Mutating a nanobody against discoidin-1

The target was the F5/8 type C domain of discoidin-1 subunit A, from Dictyostelium discoideum. The site consisted mostly of loops beside a short stretch of strand, offering aromatic and aliphatic side chains among asparagines and accessible backbone groups.

Target sequence: STQGLVQLLANAQCHLRTSTNYNGVHTQFNSALNYKNNGTNTIDGSEAWCSSIVDTNQYIVAGCEVPRTFMCVALQGRGDADQWVTSYKIRYSLDNVSWFEYRNGAAVTGVTDRNTVVNHFFDTPIRARSIAIHPLTWNGHISLRCEFYTQ

Starting nanobody (VHH) sequence: DVQLVESGGGLVQAGGSLRLSCAASGFTFNDYVMYWGRQAPGKGREWVSGISPRFDNTAYASSVKGRFTISRDNAKNTLYLQMNNLKPEDTALYYCAKQTLIGGTAYYYWGQGTQVTVSS

This is the structural model for those sequences.
């Protein structure tokens, strides 16, 4: 359970960047958990971050100004299309120079539908300034919503 | 309450440059994604660029990428758009916007806009 944990992205403690964006309305700015379009807004776009290139070199990175202790990553698919990440790996860095692979790069199970949130509690909390989701397999396209939790 | 006040628009010849500013008040500027949008005569409002709250992570509409640069000064609660190599099709009323998520649903709070007119 994530009860009692603090959302790092929703509380603006860490911020996302991406390898590529499909276009200007398929960006990390649409990737919050349960992100939904308003329906009355002229800036409506995808209900997820969506990459422009579909291969295993894509990533979305949470960067924090100070080191954080990451307890859990939450993943969700794209809300307005049948697109989601089915497995991914986690990389992280304390100094933004040296990067390490969680579980030596072993795949973490992703999601299987648009909206079900799947939480992965790390084997041991990760102390890092940056933590990255690297999609490995997907349905339809590389598209996701996400959150990171701290204590 | 939330206020977004754009400035820096004007008349400029094609190929010229302008720098737009958006002064923000009534909220913790540093916590929010900020956007520029524009509305040309007879058209709907379109997205131009966005920038993350604390890092300069940016995204751009394809029509402006490489010519426009979004930035923010969190100490001054000010959002900027540097527009270079302006074209007549860039003529529009330019708005800044604050994105707010309520239960995951995206809501945008818009300023009143500043006019940019690019002459051929």
């Amino acid at each position: 359970s994530t009860q009692g944990l603090v959302q790092l992205l929703a509380n603006a403690q860490c911020h996302l960047r991406t390898s590529t964006n499909y276009n200007g309305v398929h960006t990390q700015f649409n990737s919050a958990l349960n992100y939904k379009n308003n329906g009355t807004n002229t800036i409506d776009g995808s209900e997820a971050w969506c990459s422009s290139i579909v291969d295993t070199n894509q990533y979305i990175v949470a960067g924090c100004e100070v080191p954080r202790t990451f307890m859990c990553v939450a993943l969700q698919g794209r809300g307005d299309a049948d697109q989601w990440v089915t497995s991914y790996k986690i990389r992280y860095s304390l100094d933004n120079v040296s990067w390490f692979e969680y579980r030596n790069g072993a795949a973490v199970t992703g999601v299987t539908d648009r909206n079900t949130v799947v939480n992965h509690f790390f084997d041991t909390p990760i102390r890092a300034r940056s933590i990255a989701i690297h999609p490995l397999t997907w349905n339809g396209h590389i598209s996701l919503r996400c959150e990171f939790y701290t204590q | 309450d939330v206020q977004l006040v754009e400035s820096g628009g004007g008349l400029v010849q094609a190929g010229g440059s302008l720098r737009l500013s958006c002064a923000a008040s009534g909220f913790t500027f540093n916590d929010y994604v900020m956007y520029w949008g524009r509305q040309a005569p007879g058209k709907g409002r379109e997205w131009v660029s966005g920038i993350s709250p604390r890092f300069d992570n940016t995204a751009y509409a394809s029509s402006v990428k490489g010519r426009f640069t979004i930035s923010r000064d969190n100490a001054k609660n000010t959002l900027y758009l540097q527009m270079n190599n302006l074209k007549p099709e860039d003529t529009a009323l330019y708005y800044c916007a604050k994105q707010t998520l309520i239960g995951g649903t995206a809501y945008y709070y818009w300023g009143q806009g500043t006019q940019v007119t690019v002459s051929s």

All structures and binding effects described here were computed, not measured. Numbering runs sequentially along each chain, without an antibody scheme.

In the starting model, binder Val33, Tyr35 and Ser52 gathered around target Phe29, and CDR2 lay against target His15. CDR3 paired backbone to backbone with target Lys36, while framework Trp47 and Trp110 met target Ile43. Each candidate carried binder mutations made on the incumbent, the best design so far.

1. After p.Phe55Gln, the binder was predicted to bind about as before. The CDR2 phenylalanine had rested against target His15, Gly63, Cys64 and Glu65, whereas glutamine found no lasting partner. The ring apparently contributed less than its contacts suggested. The starting design remained the incumbent.

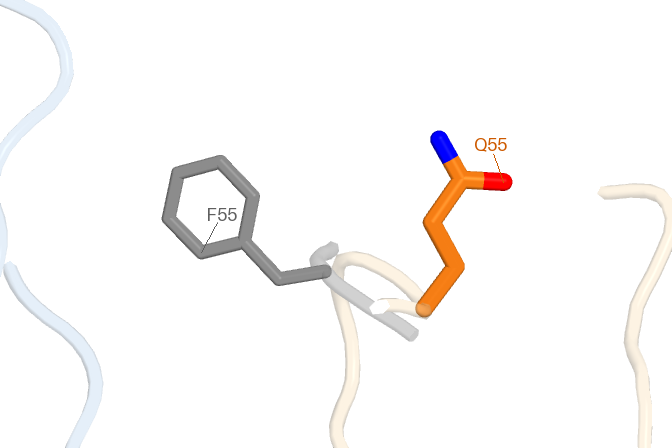
The p.Phe55Gln site with the old binder laid onto the new pose, old side chain gray and new orange, with no target residue (otherwise blue) near enough to draw. Dashes in these pictures mark polar contacts in a single prediction; some don't hold up in repeat predictions, and the text doesn't count them.

2. The p.Tyr107Ser variant was predicted to be less able to bind the target, and was dropped. Both side chains at this CDR3 position only grazed target Asn38, although binder Asn57 lost its contact with target Arg17. The local contacts did not explain the loss; perhaps the ring supported the loop's shape.

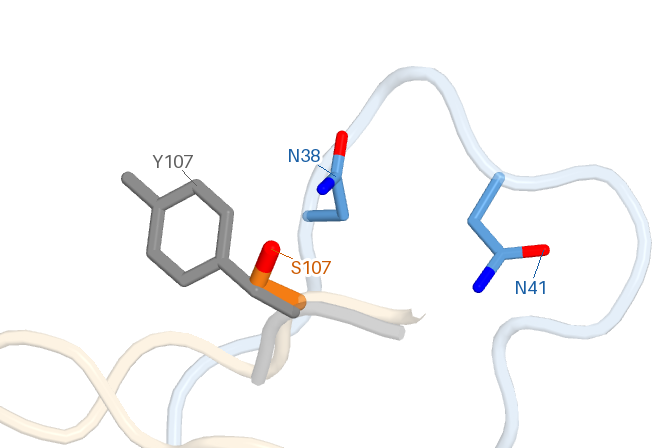
The p.Tyr107Ser mutation beside target Asn38 and Asn41.

3. The modelled interface after p.Val33Tyr was far less stable. Valine in CDR1 had sat against target Phe29, and with tyrosine the binder could not be placed reliably. I suspect that a space suited to a small branched side chain could not take a phenol ring. Valine stayed.

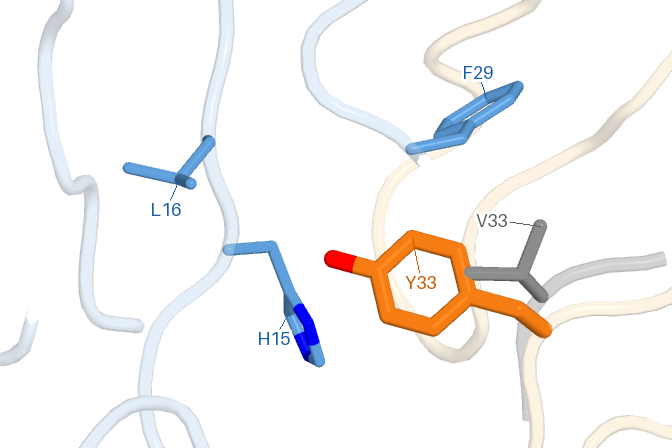
The p.Val33Tyr mutation with target His15, Leu16 and Phe29.

4. By the model's reckoning, p.Val33Met/p.Tyr108Leu was a far weaker binder than the incumbent, and it was discarded. Besides replacing the valine against target Phe29, it removed a CDR3 tyrosine that had hydrogen-bonded to target Tyr35 and leaned on target Asn41 and Ile43. No dependable complex emerged. Methionine's length, the missing phenol or both could have been responsible.

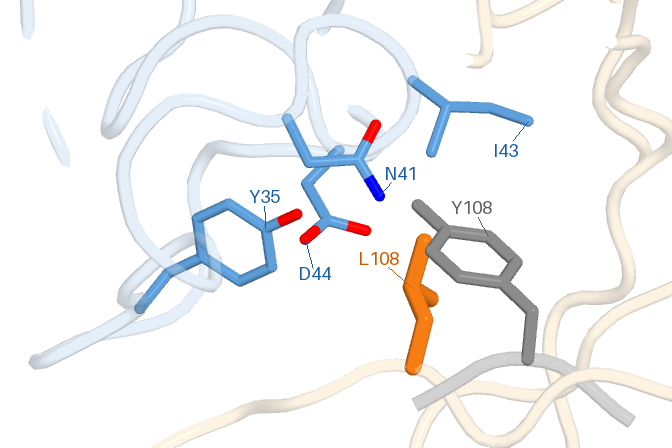
The p.Tyr108Leu mutation with target Tyr35, Asn41, Ile43 and Asp44.

5. For p.Asn57Asp/p.Gln99Arg, predicted binding went up. In CDR2, Asn57 had hydrogen-bonded to the backbone of target Leu16 and touched target Arg17; aspartate lay against target His15 instead, which binder Pro53 no longer contacted. In CDR3, Gln99 had only brushed target Phe29, Asn30 and Tyr35, whereas arginine hydrogen-bonded to the backbone of that phenylalanine. A long donor suits an otherwise distant carbonyl, and a carboxylate suits histidine, but neither mutation was tested alone. Both went into the new incumbent.

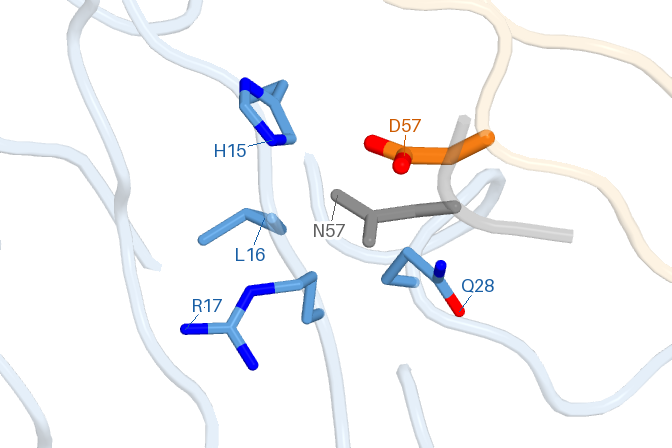
The p.Asn57Asp mutation with target His15, Leu16, Arg17 and Gln28.

6. With the incumbent as the baseline, p.Ala106Tyr/p.Tyr108Leu sharply lowered computed affinity. Binder Ala106 had nestled against target Tyr35, its backbone bonded to target Lys36 and Asn38, while binder Tyr108 covered target Asn41 and Ile43. The candidate had no trustworthy docked arrangement and was rejected. A bulky ring may have disrupted the close approach of CDR3, though the leucine could also have been at fault.

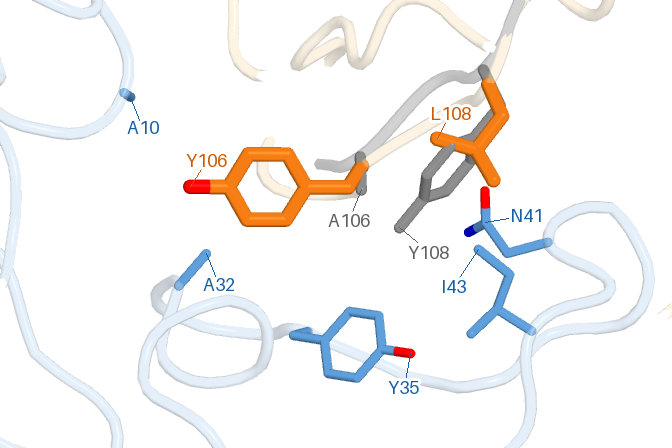
The p.Ala106Tyr/p.Tyr108Leu pair, old binder laid onto the new pose, with target Ala10, Ala32, Tyr35, Asn41 and Ile43.

7. After p.Ser52Ala, the binder was expected to bind more loosely. The CDR2 serine had pressed on target Phe29, while alanine only skimmed that ring and target His15. Binder Asp57 lost its hold on His15, and new contacts from binder Arg54 to that histidine and binder Tyr35 to target Ile43 evidently did not compensate. The hydroxyl may have helped organize CDR2, and serine was retained.

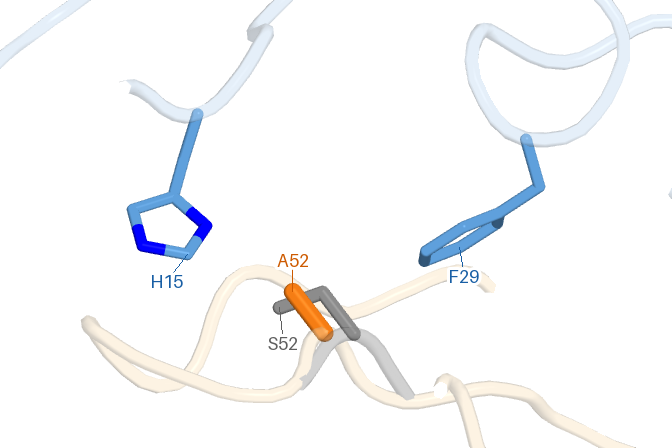
The p.Ser52Ala mutation near target His15 and Phe29.

8. The p.Pro53Arg variant was predicted to be about as able to bind as the incumbent, which stood. Proline in CDR2 had scarcely reached target Ala12; arginine lay against it and hydrogen-bonded to the backbone of target Ala10. Binder Tyr35, Arg45 and Arg54 also gained contacts with target Ile43, Thr42 and Ala12, respectively. The cost of ordering and desolvating an arginine may have cancelled these gains.

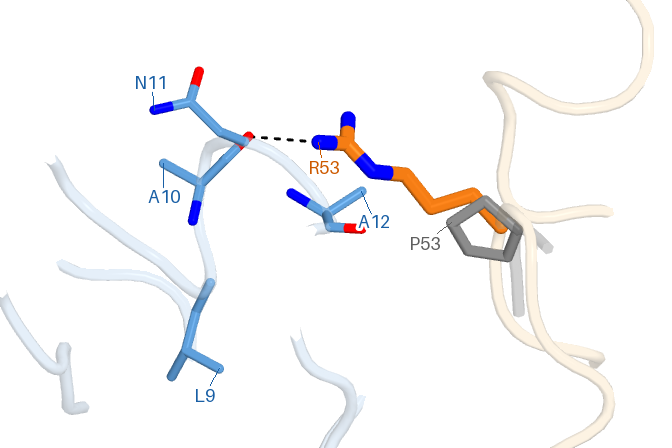
The p.Pro53Arg mutation with target Leu9, Ala10, Asn11 and Ala12.

9. The interface after p.Ser52Val/p.Ala106Trp was computed to be far less stable. Small residues facing target Phe29 and Tyr35 were both enlarged, and the binder's position became uncertain. Crowding seemed plausible, but I could not assign it to either mutation. Neither was kept.

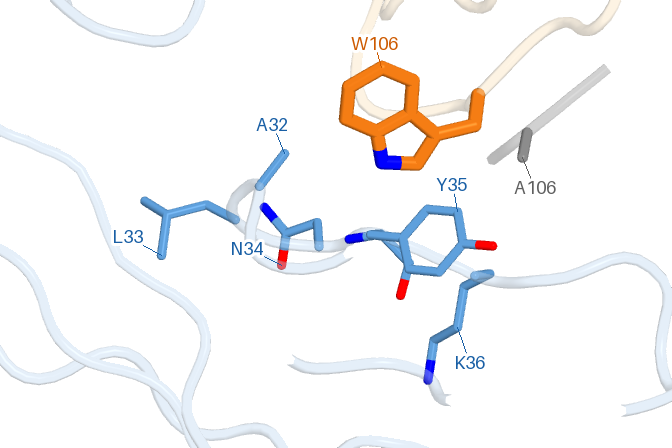
The p.Ala106Trp mutation with target Ala32, Leu33, Asn34, Tyr35 and Lys36.

10. By the model's reckoning, p.Pro53Ala was a stronger binder than the incumbent, and replaced it. Alanine, like proline, made only glancing contact with target Ala12, but neighbouring binder Arg54 now settled against that residue. Arginine at position 53 had brought the same contact without a net gain, so the advantage may have come from freeing the backbone without adding a long, charged side chain.

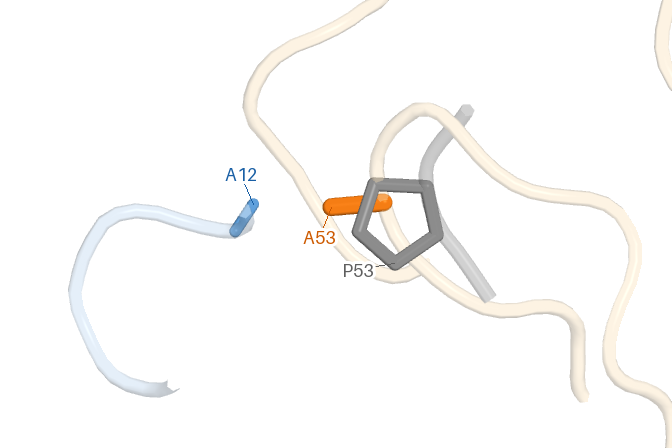
The p.Pro53Ala mutation beside target Ala12.

11. For p.Ser52Ala on this new background, predicted binding went down steeply. Here serine had only grazed target Phe29, and alanine actually made fuller contact, while the backbone of binder Glu46 gained a hydrogen bond to target Thr42. However, binder Arg54 lost its packing against target Ala12, and binder Asp57 lost both its hydrogen bond and its packing with target His15. This again suggested that serine, which stayed, supported the surrounding loop.

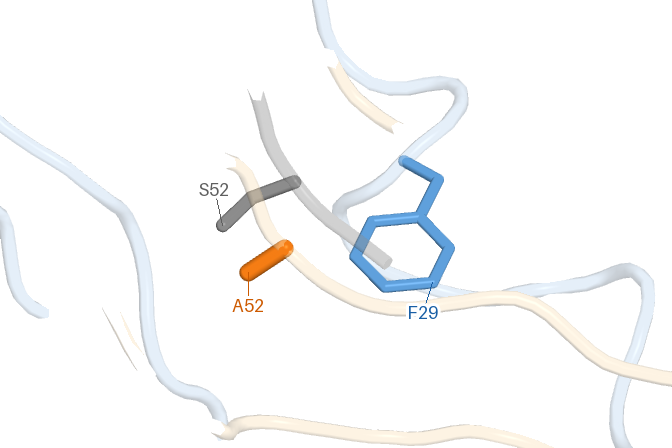
The p.Ser52Ala mutation beside target Phe29.

12. Relative to the incumbent, p.Phe29Val raised predicted affinity and was carried forward. This was the binder's own residue 29, in CDR1, and neither side chain held a contact with the target. Elsewhere, binder Ser52 closed onto target Phe29 and binder Tyr108 onto target Asn41. The effect was presumably indirect, perhaps through the seating of CDR1.

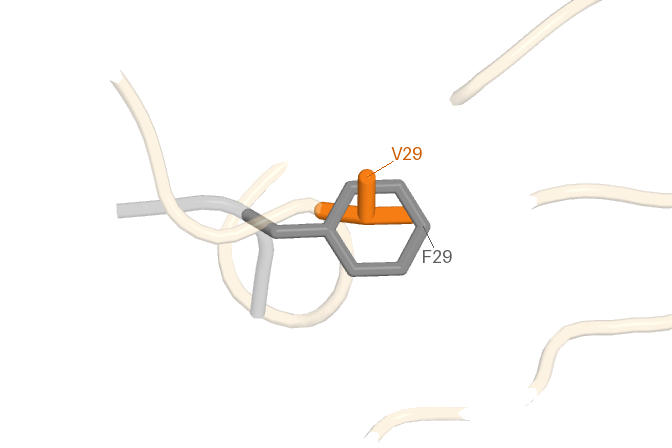
The binder's p.Phe29Val mutation, with no target residue near enough to draw.

13. After p.Arg54Gly/p.Asp57Ser, the binder was predicted to bind more loosely, so the incumbent stood. Arginine had lain against target Ala12 and hydrogen-bonded to its backbone; glycine did neither. Serine exchanged aspartate's contacts with target His15 for hydrogen bonds to target Gln28 and the Leu16 backbone, and packing shifted around target Phe29 and Ile43. Position 57 thus found new partners while position 54 found none, though this pair alone could not separate their effects.

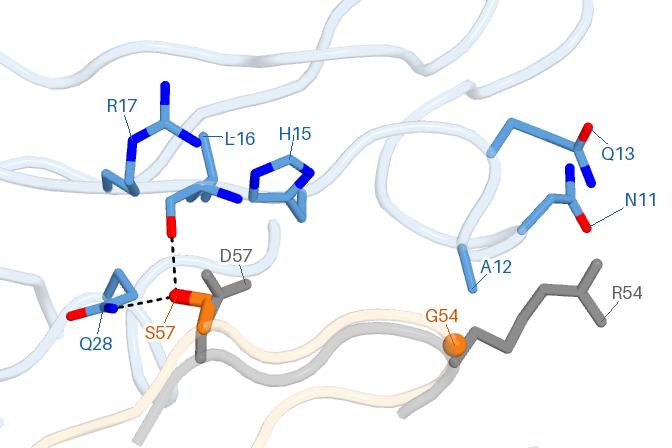
The p.Arg54Gly/p.Asp57Ser pair with target residues including Ala12, His15, Leu16 and Gln28.

14. The p.Val29Ile variant was expected to leave the binder about as able to bind, and was not adopted. Neither residue engaged the target. Binder Tyr108 and Trp110 gained contacts with target Thr42 and Asn41, while binder Val33, Tyr35 and Arg45 lost contacts elsewhere. This CDR1 position seemed to tolerate either branched aliphatic residue.

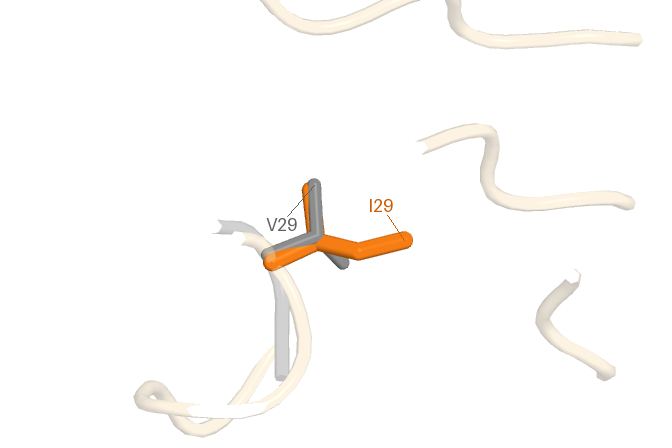
The p.Val29Ile mutation, with no target residue close enough to show.

15. The modelled interface after p.Asp57Ser alone was about as stable as before, and aspartate stayed. Serine still touched target His15 but traded the hydrogen bond to it for bonds to target Gln28 and the Leu16 backbone, with some repacking elsewhere. A negative charge therefore seemed dispensable, which pointed to removal of binder Arg54 as the likely cost in candidate 13.

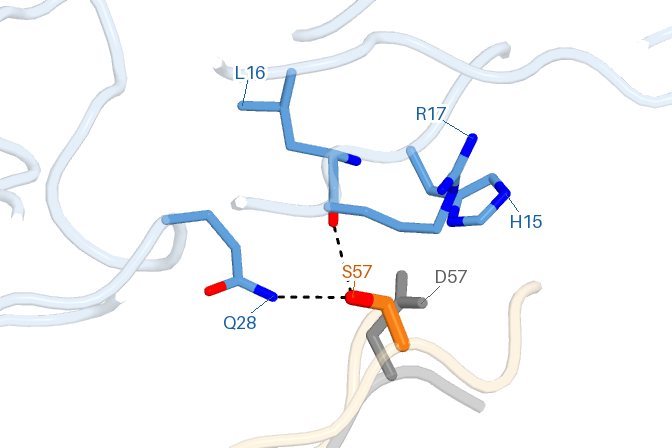
The p.Asp57Ser mutation with target His15, Leu16, Arg17 and Gln28.

The best design overall was candidate 12, carrying p.Phe29Val/p.Pro53Ala/p.Asn57Asp/p.Gln99Arg. It was predicted to bind far better than the starting nanobody, and its interface was modelled with confidence.

Final sequence: DVQLVESGGGLVQAGGSLRLSCAASGFTVNDYVMYWGRQAPGKGREWVSGISARFDDTAYASSVKGRFTISRDNAKNTLYLQMNNLKPEDTALYYCAKRTLIGGTAYYYWGQGTQVTVSS

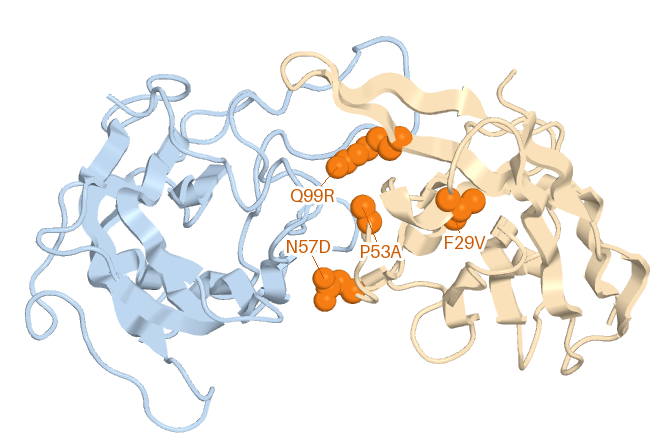
The whole final complex, target pale blue and binder pale orange, with side chains that differ from the start as orange spheres.

The predictions favored compact binder residues against the target's aromatic rings: Val33 and Ser52 at target Phe29, and Ala106 at target Tyr35, where CDR3 also paired with the backbone of target Lys36. Large aromatics fitted around target Ile43, which binder Trp47, Tyr108 and Trp110 covered. The favored polar contacts came from binder Arg54 reaching the backbone of target Ala12, and a short hydrogen-bonding residue, aspartate or serine, at binder position 57 beside target His15. Binder Arg99 reached the backbone of target Phe29, although its separate worth was untested.

Behind these contacts, the predictions preferred alanine at binder position 53 and valine or isoleucine at 29, and tolerated glutamine at 55. They argued against tyrosine at 33 and against stripping the binder of its Ser52 hydroxyl, Arg54 side chain or Tyr107 ring. Bulk at 106 and leucine at 108 also looked best avoided, though both were seen only alongside other mutations.